The target was the cellulose biosynthesis protein BcsD from Algiphilus.

Target sequence: MNDATLKYLEGLPRDAAAASTLRALCGVLRDFGDSEQLRSLAYEAGRKLAEERPLGECADLAAFAEAADRSFRESGWGTLRAEADSEAVDFWHGAPPLAAWFGADHGEWCCGLFEGVLAEWLRQMGAGEMLAVRHVSEDGATDEVAVTLRYRFAHRTKLRVAQGSRA

Starting nanobody: QVQLQESGGGLVQAGGSLRLSCAASGTSIWLYTAGWYRQAPGKEREFVATINTDGITNYADSVKGRFTISRDNAKNTVYLQMNSLKPEDTAVYYCAVRFGSYSTRYYWGQGTQVTVSS

The two are predicted to dock like this:
Amino acid sequence: MNDATLKYLEGLPRDAAAASTLRALCGVLRDFGDSEQLRSLAYEAGRKLAEERPLGECADLAAFAEAADRSFRESGWGTLRAEADSEAVDFWHGAPPLAAWFGADHGEWCCGLFEGVLAEWLRQMGAGEMLAVRHVSEDGATDEVAVTLRYRFAHRTKLRVAQGSRA
Amino acid sequence: QVQLQESGGGLVQAGGSLRLSCAASGTSIWLYTAGWYRQAPGKEREFVATINTDGITNYADSVKGRFTISRDNAKNTVYLQMNSLKPEDTAVYYCAVRFGSYSTRYYWGQGTQVTVSS
Repeated sequence: MNDATLKYLEGLPRDAAAASTLRALCGVLRDFGDSEQLRSLAYEAGRKLAEERPLGECADLAAFAEAADRSFRESGWGTLRAEADSEAVDFWHGAPPLAAWFGADHGEWCCGLFEGVLAEWLRQMGAGEMLAVRHVSEDGATDEVAVTLRYRFAHRTKLRVAQGSRA
Repeated sequence: QVQLQESGGGLVQAGGSLRLSCAASGTSIWLYTAGWYRQAPGKEREFVATINTDGITNYADSVKGRFTISRDNAKNTVYLQMNSLKPEDTAVYYCAVRFGSYSTRYYWGQGTQVTVSS
């Protein structure tokens, strides 16, 4: 490979091209599925991303949150912090890249992506089948400038029931 | 950080009962598989009981039907109810937790002595 070709490749703005490519692909996918199907697809994609990016052994929640946050920052996924009580862990996802990837008008379904990432990492730690991760709809606004999302990890009976299917 | 403190040990006559408690601090116990282990003088530490994050329990054969492990997440505490105690149950009892179910890192309490007189 000659020197001119190498300089071209080094200068290529790959992040911008990847984001617009993903946005175009996701736009097409929205035409072919309902929001529940799209959320399931996003969730499985998130699980596969986490399989490719294992956190390694974590001895406690603090170690898990630190490893997950580091992986988020290194991947351009934003930031992550965790708060726990006797019934749940809330993961606060700062500066999520969802609008850049899925468009400014993306629906709730795209939250499935990071639900899947977190669910797979927690499964790798041995979380039981009765535990689940779900985005919690709320105001989002905080004392920060960027949008923040919340994912709740808890026993399935403690999470809001996903809307019923049709009758 | 994760700290465990056992209590409830003591001297009891054969056929009696004791309830051990393991209070956790620095973490939320429901995120852990919790267990009880025991060690008699001159012997290896042995498994007694566990309760995982789903609430599923497992027991050593020598204690099945006599011992019950439980957890109170609001009090951040794990219990071992020990009934029909035998002299062979005499040991130091240790509480232990590990994150989720697959961590190889255990956090241990300091132990509490249980002595069953004949």

All structures and binding outcomes here were computed predictions, not laboratory measurements.

The first variant made two swaps, Y32W and G100S (numbered sequentially along the chain), in the starting nanobody, our initial reference. The prediction was that they greatly weakened binding. In the reference, Y32 of CDR1 had rested against target D60, while G100 of CDR3 had only grazed target M125 and G126. The variant could not be placed reliably on the target, so contacts could not show which swap did the damage.

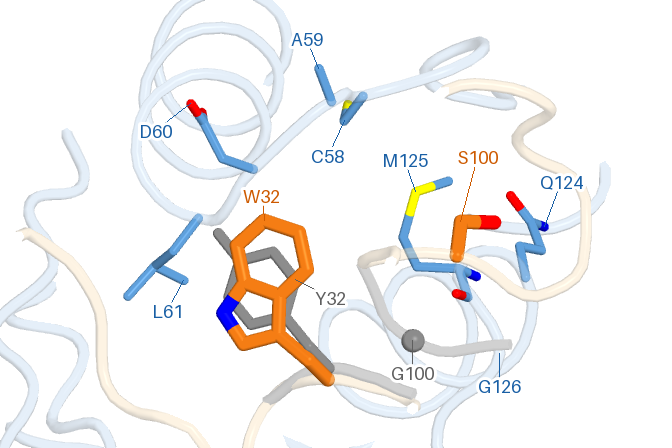
Y32W and G100S near target D60, M125 and G126, with old side chains gray, new ones orange and target residues blue. The close-ups each come from a single predicted structure, whose polar contacts are dashed; the text goes by what most predictions agree on, which may be fewer bonds.

Here is what F99G and T104I did together: they sharply lowered predicted affinity. Binder F99 had lain against target C58, A59, D60, L61, F64 and M125, and binder T104 had hydrogen-bonded to target E57 through both backbone and side chain. No dependable pose emerged. Removing a ring from a largely hydrophobic patch was a plausible cause, though the loss of the threonine hydroxyl was not separated from it.

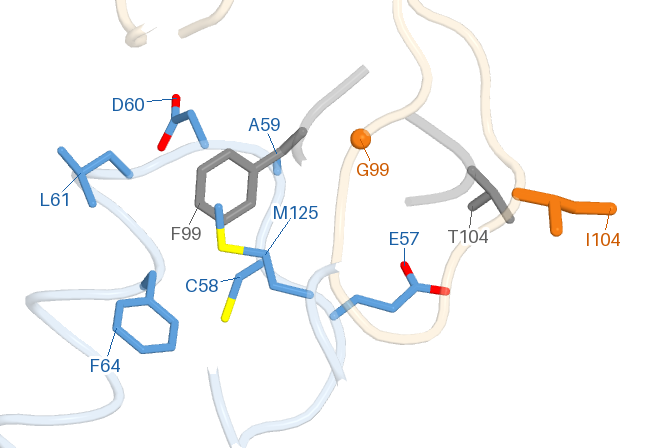
F99G and T104I beside target E57 to L61, F64 and M125.

What S101L alone did to predicted binding was weaken it. Binder S101 had shared a backbone hydrogen bond with target M125, and had touched target G126 while bonding to its backbone. Leucine's placement remained uncertain, but a greasy side chain may have suited this spot less well than a polar one.

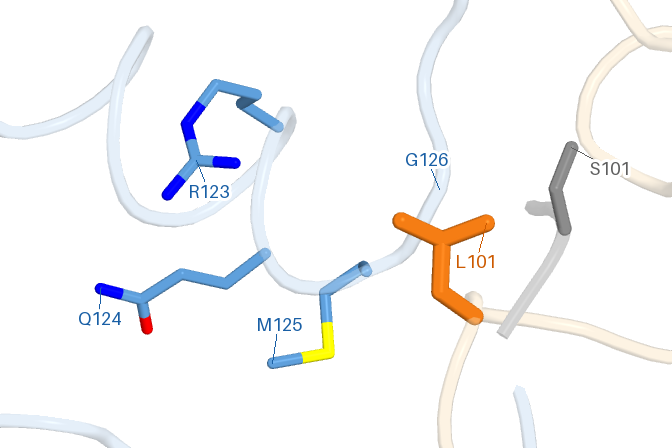
S101L beside target R123 to G126.

The binder was next modified through F99V and Y102N, and its computed affinity fell steeply. Both swaps took aromatic rings out of CDR3: F99 had covered the patch around target L61, and Y102 had leaned on target M125 and G126. Smaller residues probably buried less of this surface, although the new arrangement was too uncertain to confirm that.

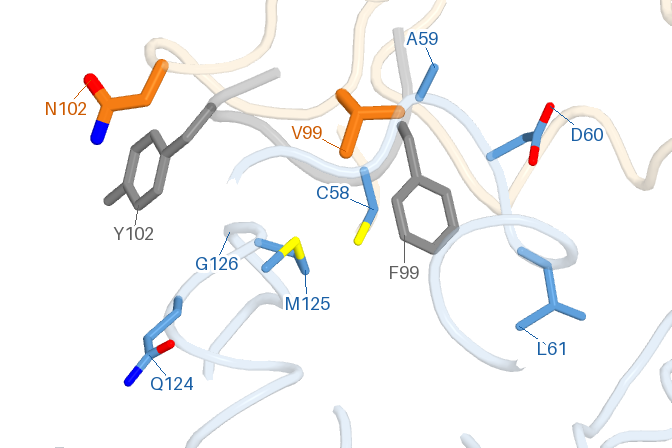
F99V and Y102N, overlaid on the reference pose, near target C58 to L61 and Q124 to G126.

The T104K variant was built from the same reference, and was predicted to bind about as well. Lysine gave up threonine's side-chain hydrogen bond to target E57, but kept the backbone bond and still lay against that residue. The hydroxyl therefore seemed dispensable, and a positive charge near the glutamate brought no evident reward. The swap was not kept.

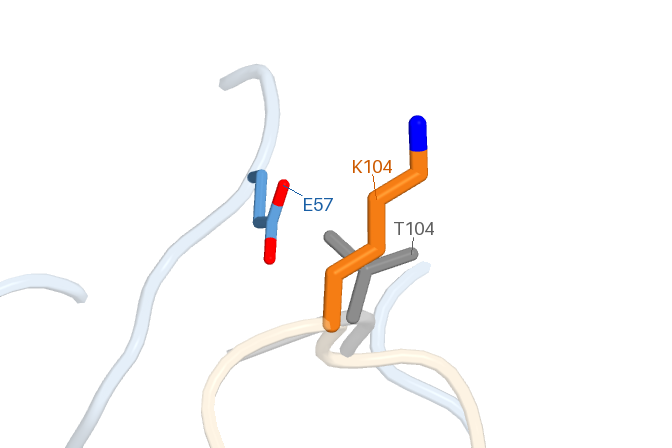
T104K beside target E57.

For W30D with D54Y, the prediction was much weaker binding. Binder W30 had spread across target S86 to V89, L131 and F153, and had hydrogen-bonded to the backbone of target D85. In CDR2, D54 had bonded to the backbone of target E129 and M130. The variant found no convincing pose. Either a charge against hydrophobic residues or the loss of aspartate's bonds could have been responsible.

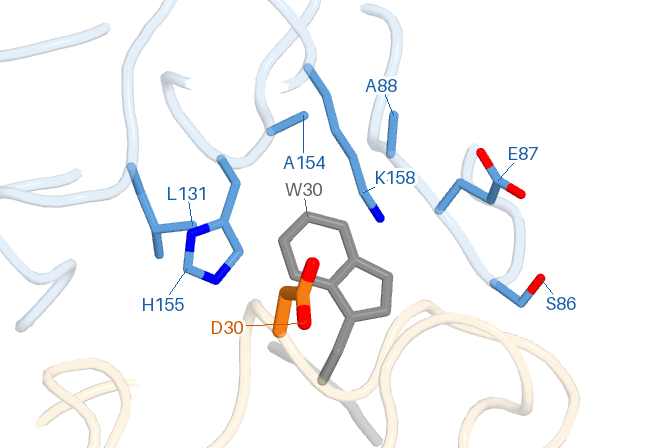
W30D among target S86, E87, A88, L131 and A154.

Here is what L31R and Y107F did: they lowered modelled affinity by a wide margin. Binder L31 had nestled among target L61, V89 and F153, while binder Y107 had hydrogen-bonded to target D60. With no trustworthy pose, the explanation rested on chemistry. Arginine was likely costly to bury among nonpolar side chains, and phenylalanine had no hydroxyl to offer.

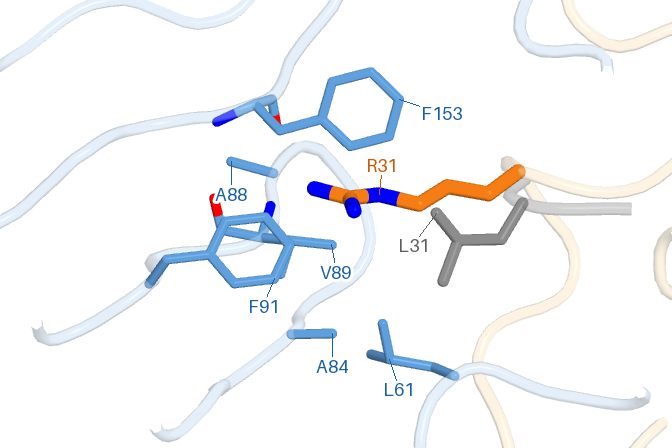
L31R, overlaid on the reference pose, near target L61, V89 and F153.

What S101L did when paired with R105N was weaken predicted binding. Binder L101 kept the backbone bond to target M125 but lacked serine's bond to G126, and binder N105 touched target A59 as arginine had. Nearby, binder G100 gained a backbone bond to target M125, but binder Y102 no longer rested on M125 and G126, and binder T104 lost its side-chain bond to target E57. These shifts suggested that the loop had settled less favorably.

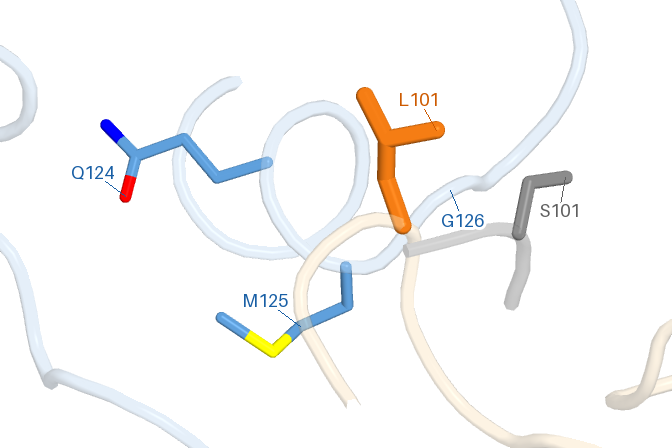
S101L near target Q124 to G126, with the old binder overlaid on the new pose.

Through S28Y the binder was changed in CDR1, and its predicted affinity rose greatly. Serine had hydrogen-bonded to the backbone of target D85. Tyrosine gave up that bond and lay along target A84, D85 and S86, where a strand ran into a loop. Broad contact from a flat ring was apparently worth more than the small polar link. This variant became the reference.

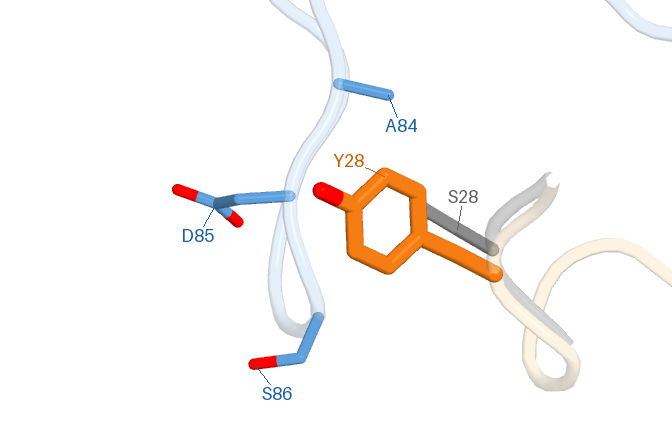
S28Y beside target A84, D85 and S86.

The Y28T variant was built from that new reference, and was computed to be much the weaker binder. Threonine still touched target A84 and D85 but no longer reached S86. A short, branched side chain seemed unable to cover what the ring had, and Y28 stayed.

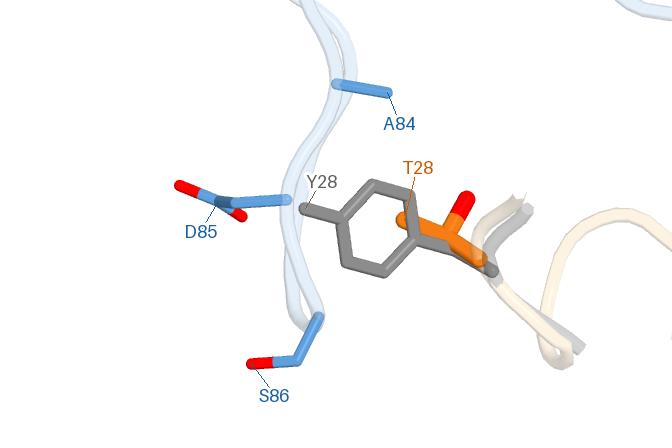
Y28T beside target A84, D85 and S86.

The prediction for S101E with Y106L was stronger binding. Binder E101 kept the backbone bond to target M125 and the contact with G126, while binder position 106 had no lasting target contact before or after. Glutamate, like leucine earlier, lacked serine's bond to target G126, so that bond appeared inessential. The contacts did not explain the gain, and neither swap could be credited alone. Both were carried into the reference.

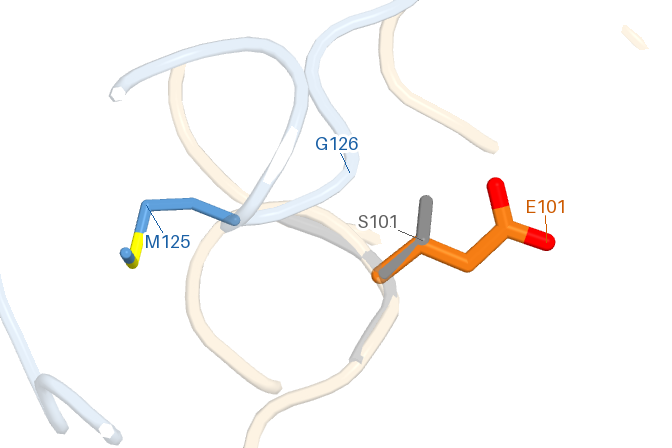
S101E beside target M125 and G126.

Here is what W30Y did: it cut predicted affinity severely. Tryptophan had hydrogen-bonded to the target backbone at D85 and S86, whereas tyrosine did so at D85, A88 and V89. The smaller ring lost touch with target L131 and F153, and binder S103 also lost its bond to target E57. The new hydrogen bonds apparently could not replace tryptophan's hydrophobic reach, so W30 remained.

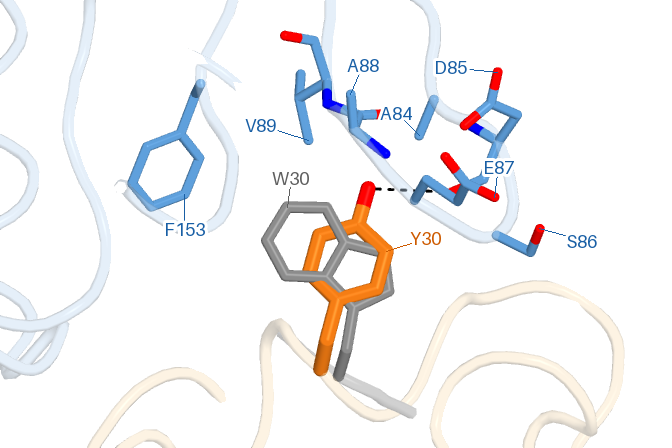
W30Y near target A84 to V89 and F153.

What Y28S did to modelled binding was weaken it greatly. Serine recovered its bond to the backbone of target D85 but surrendered the ring's contact with A84 to S86. This reversal supported the value of Y28 even with E101 and L106 present, and the reference was unchanged.

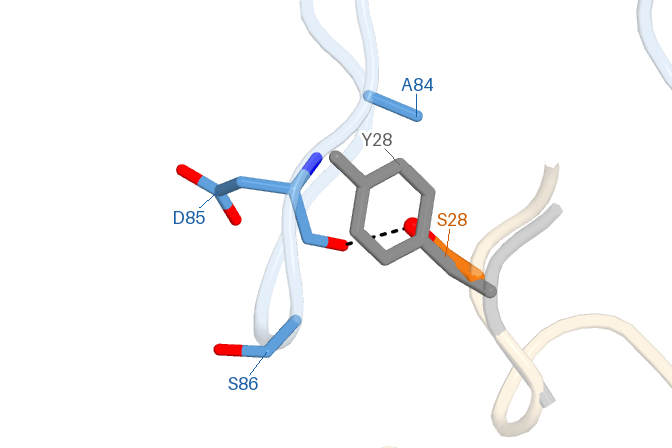
Y28S beside target A84, D85 and S86.

The binder was then modified through G100L and S103T, and its expected affinity rose. Where glycine had merely brushed the surface, L100 settled against target L122, M125, G126 and A127, at the end of a helix. Binder T103 traded serine's hydrogen bond to target E57 for close contact with E57 and M125. Elsewhere, binder W30 reached target A154, binder T53 met target L131, and binder Y107 bonded to the backbone of target A59, although binder F99 left target C58. Better filling around M125 was a likely reason, with credit belonging to the pair. This variant became the reference.

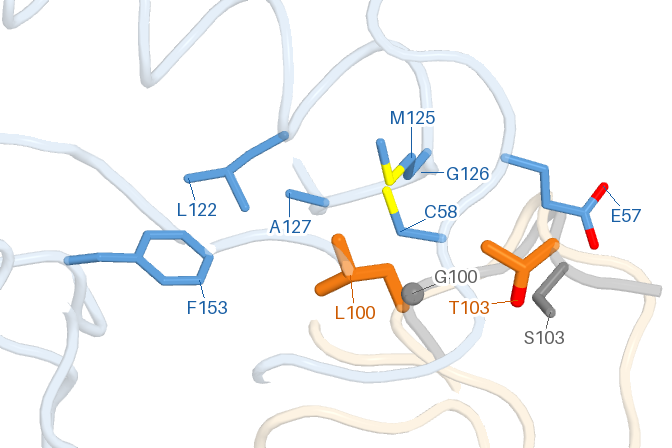
G100L and S103T near target E57, L122 and M125 to A127.

A variant carrying Y28R and L100G was built from that reference, and was predicted to be by far the weaker binder. Arginine touched target A84 and D85 but missed S86, while glycine abandoned target L122 and A127 and scarcely met M125 and G126. Binder W30, T53 and D54 also lost their close fit against target A154, L131 and E129, respectively. Reduced coverage at either swapped position could have contributed, and neither swap was kept.

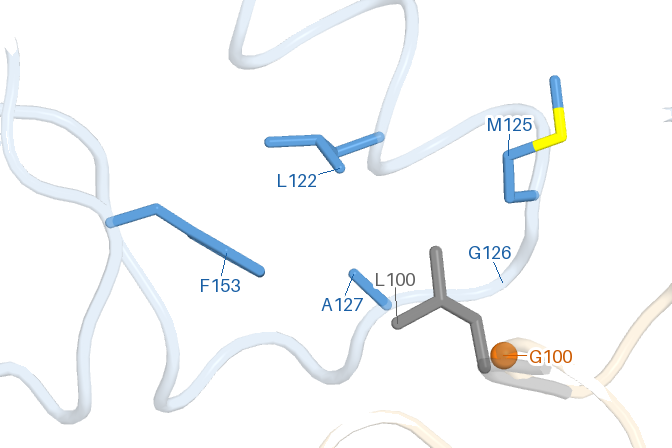
L100G near target L122, M125 to A127 and F153.

The best design overall therefore carried S28Y, G100L, S101E, S103T and Y106L. It was predicted to bind far better than the starting nanobody, with a confidently modelled interface.

Final sequence: QVQLQESGGGLVQAGGSLRLSCAASGTYIWLYTAGWYRQAPGKEREFVATINTDGITNYADSVKGRFTISRDNAKNTVYLQMNSLKPEDTAVYYCAVRFLEYTTRLYWGQGTQVTVSS

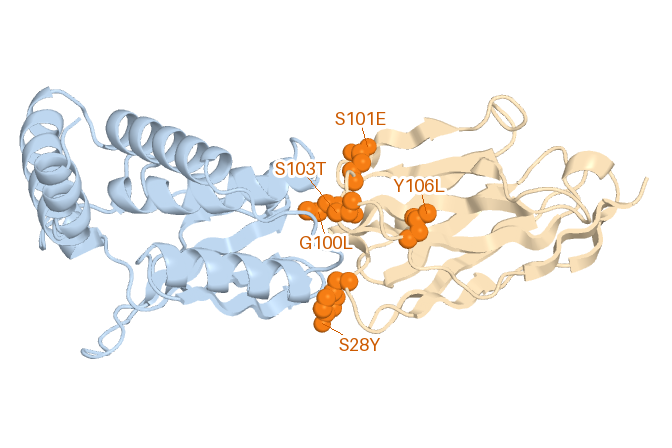
The whole final complex, with the target pale blue, the binder pale orange and side chains that differ from the start as orange spheres.

Taken together, the predictions favored broad aromatic and hydrophobic contact. Single swaps gave the clearest evidence in CDR1, for tyrosine at 28 along target A84 to S86 and tryptophan at 30 reaching target L131 and F153. Paired swaps suggested keeping binder L31 and F99 against the patch around target L61, and binder L100, Y102 and T103 around target M125. Polar support came from binder D54, bonding to the backbone of target E129 and M130, and from the backbone of binder position 104, which reached target E57 with either threonine or lysine. Binder E101 and L106 were supported only as a pair. The predictions argued against shrinking the rings at 28 and 30, even in exchange for hydrogen bonds, and against leucine at 101. Less directly, they also warned against charges at 30 or 31 and small residues at 99 or 100.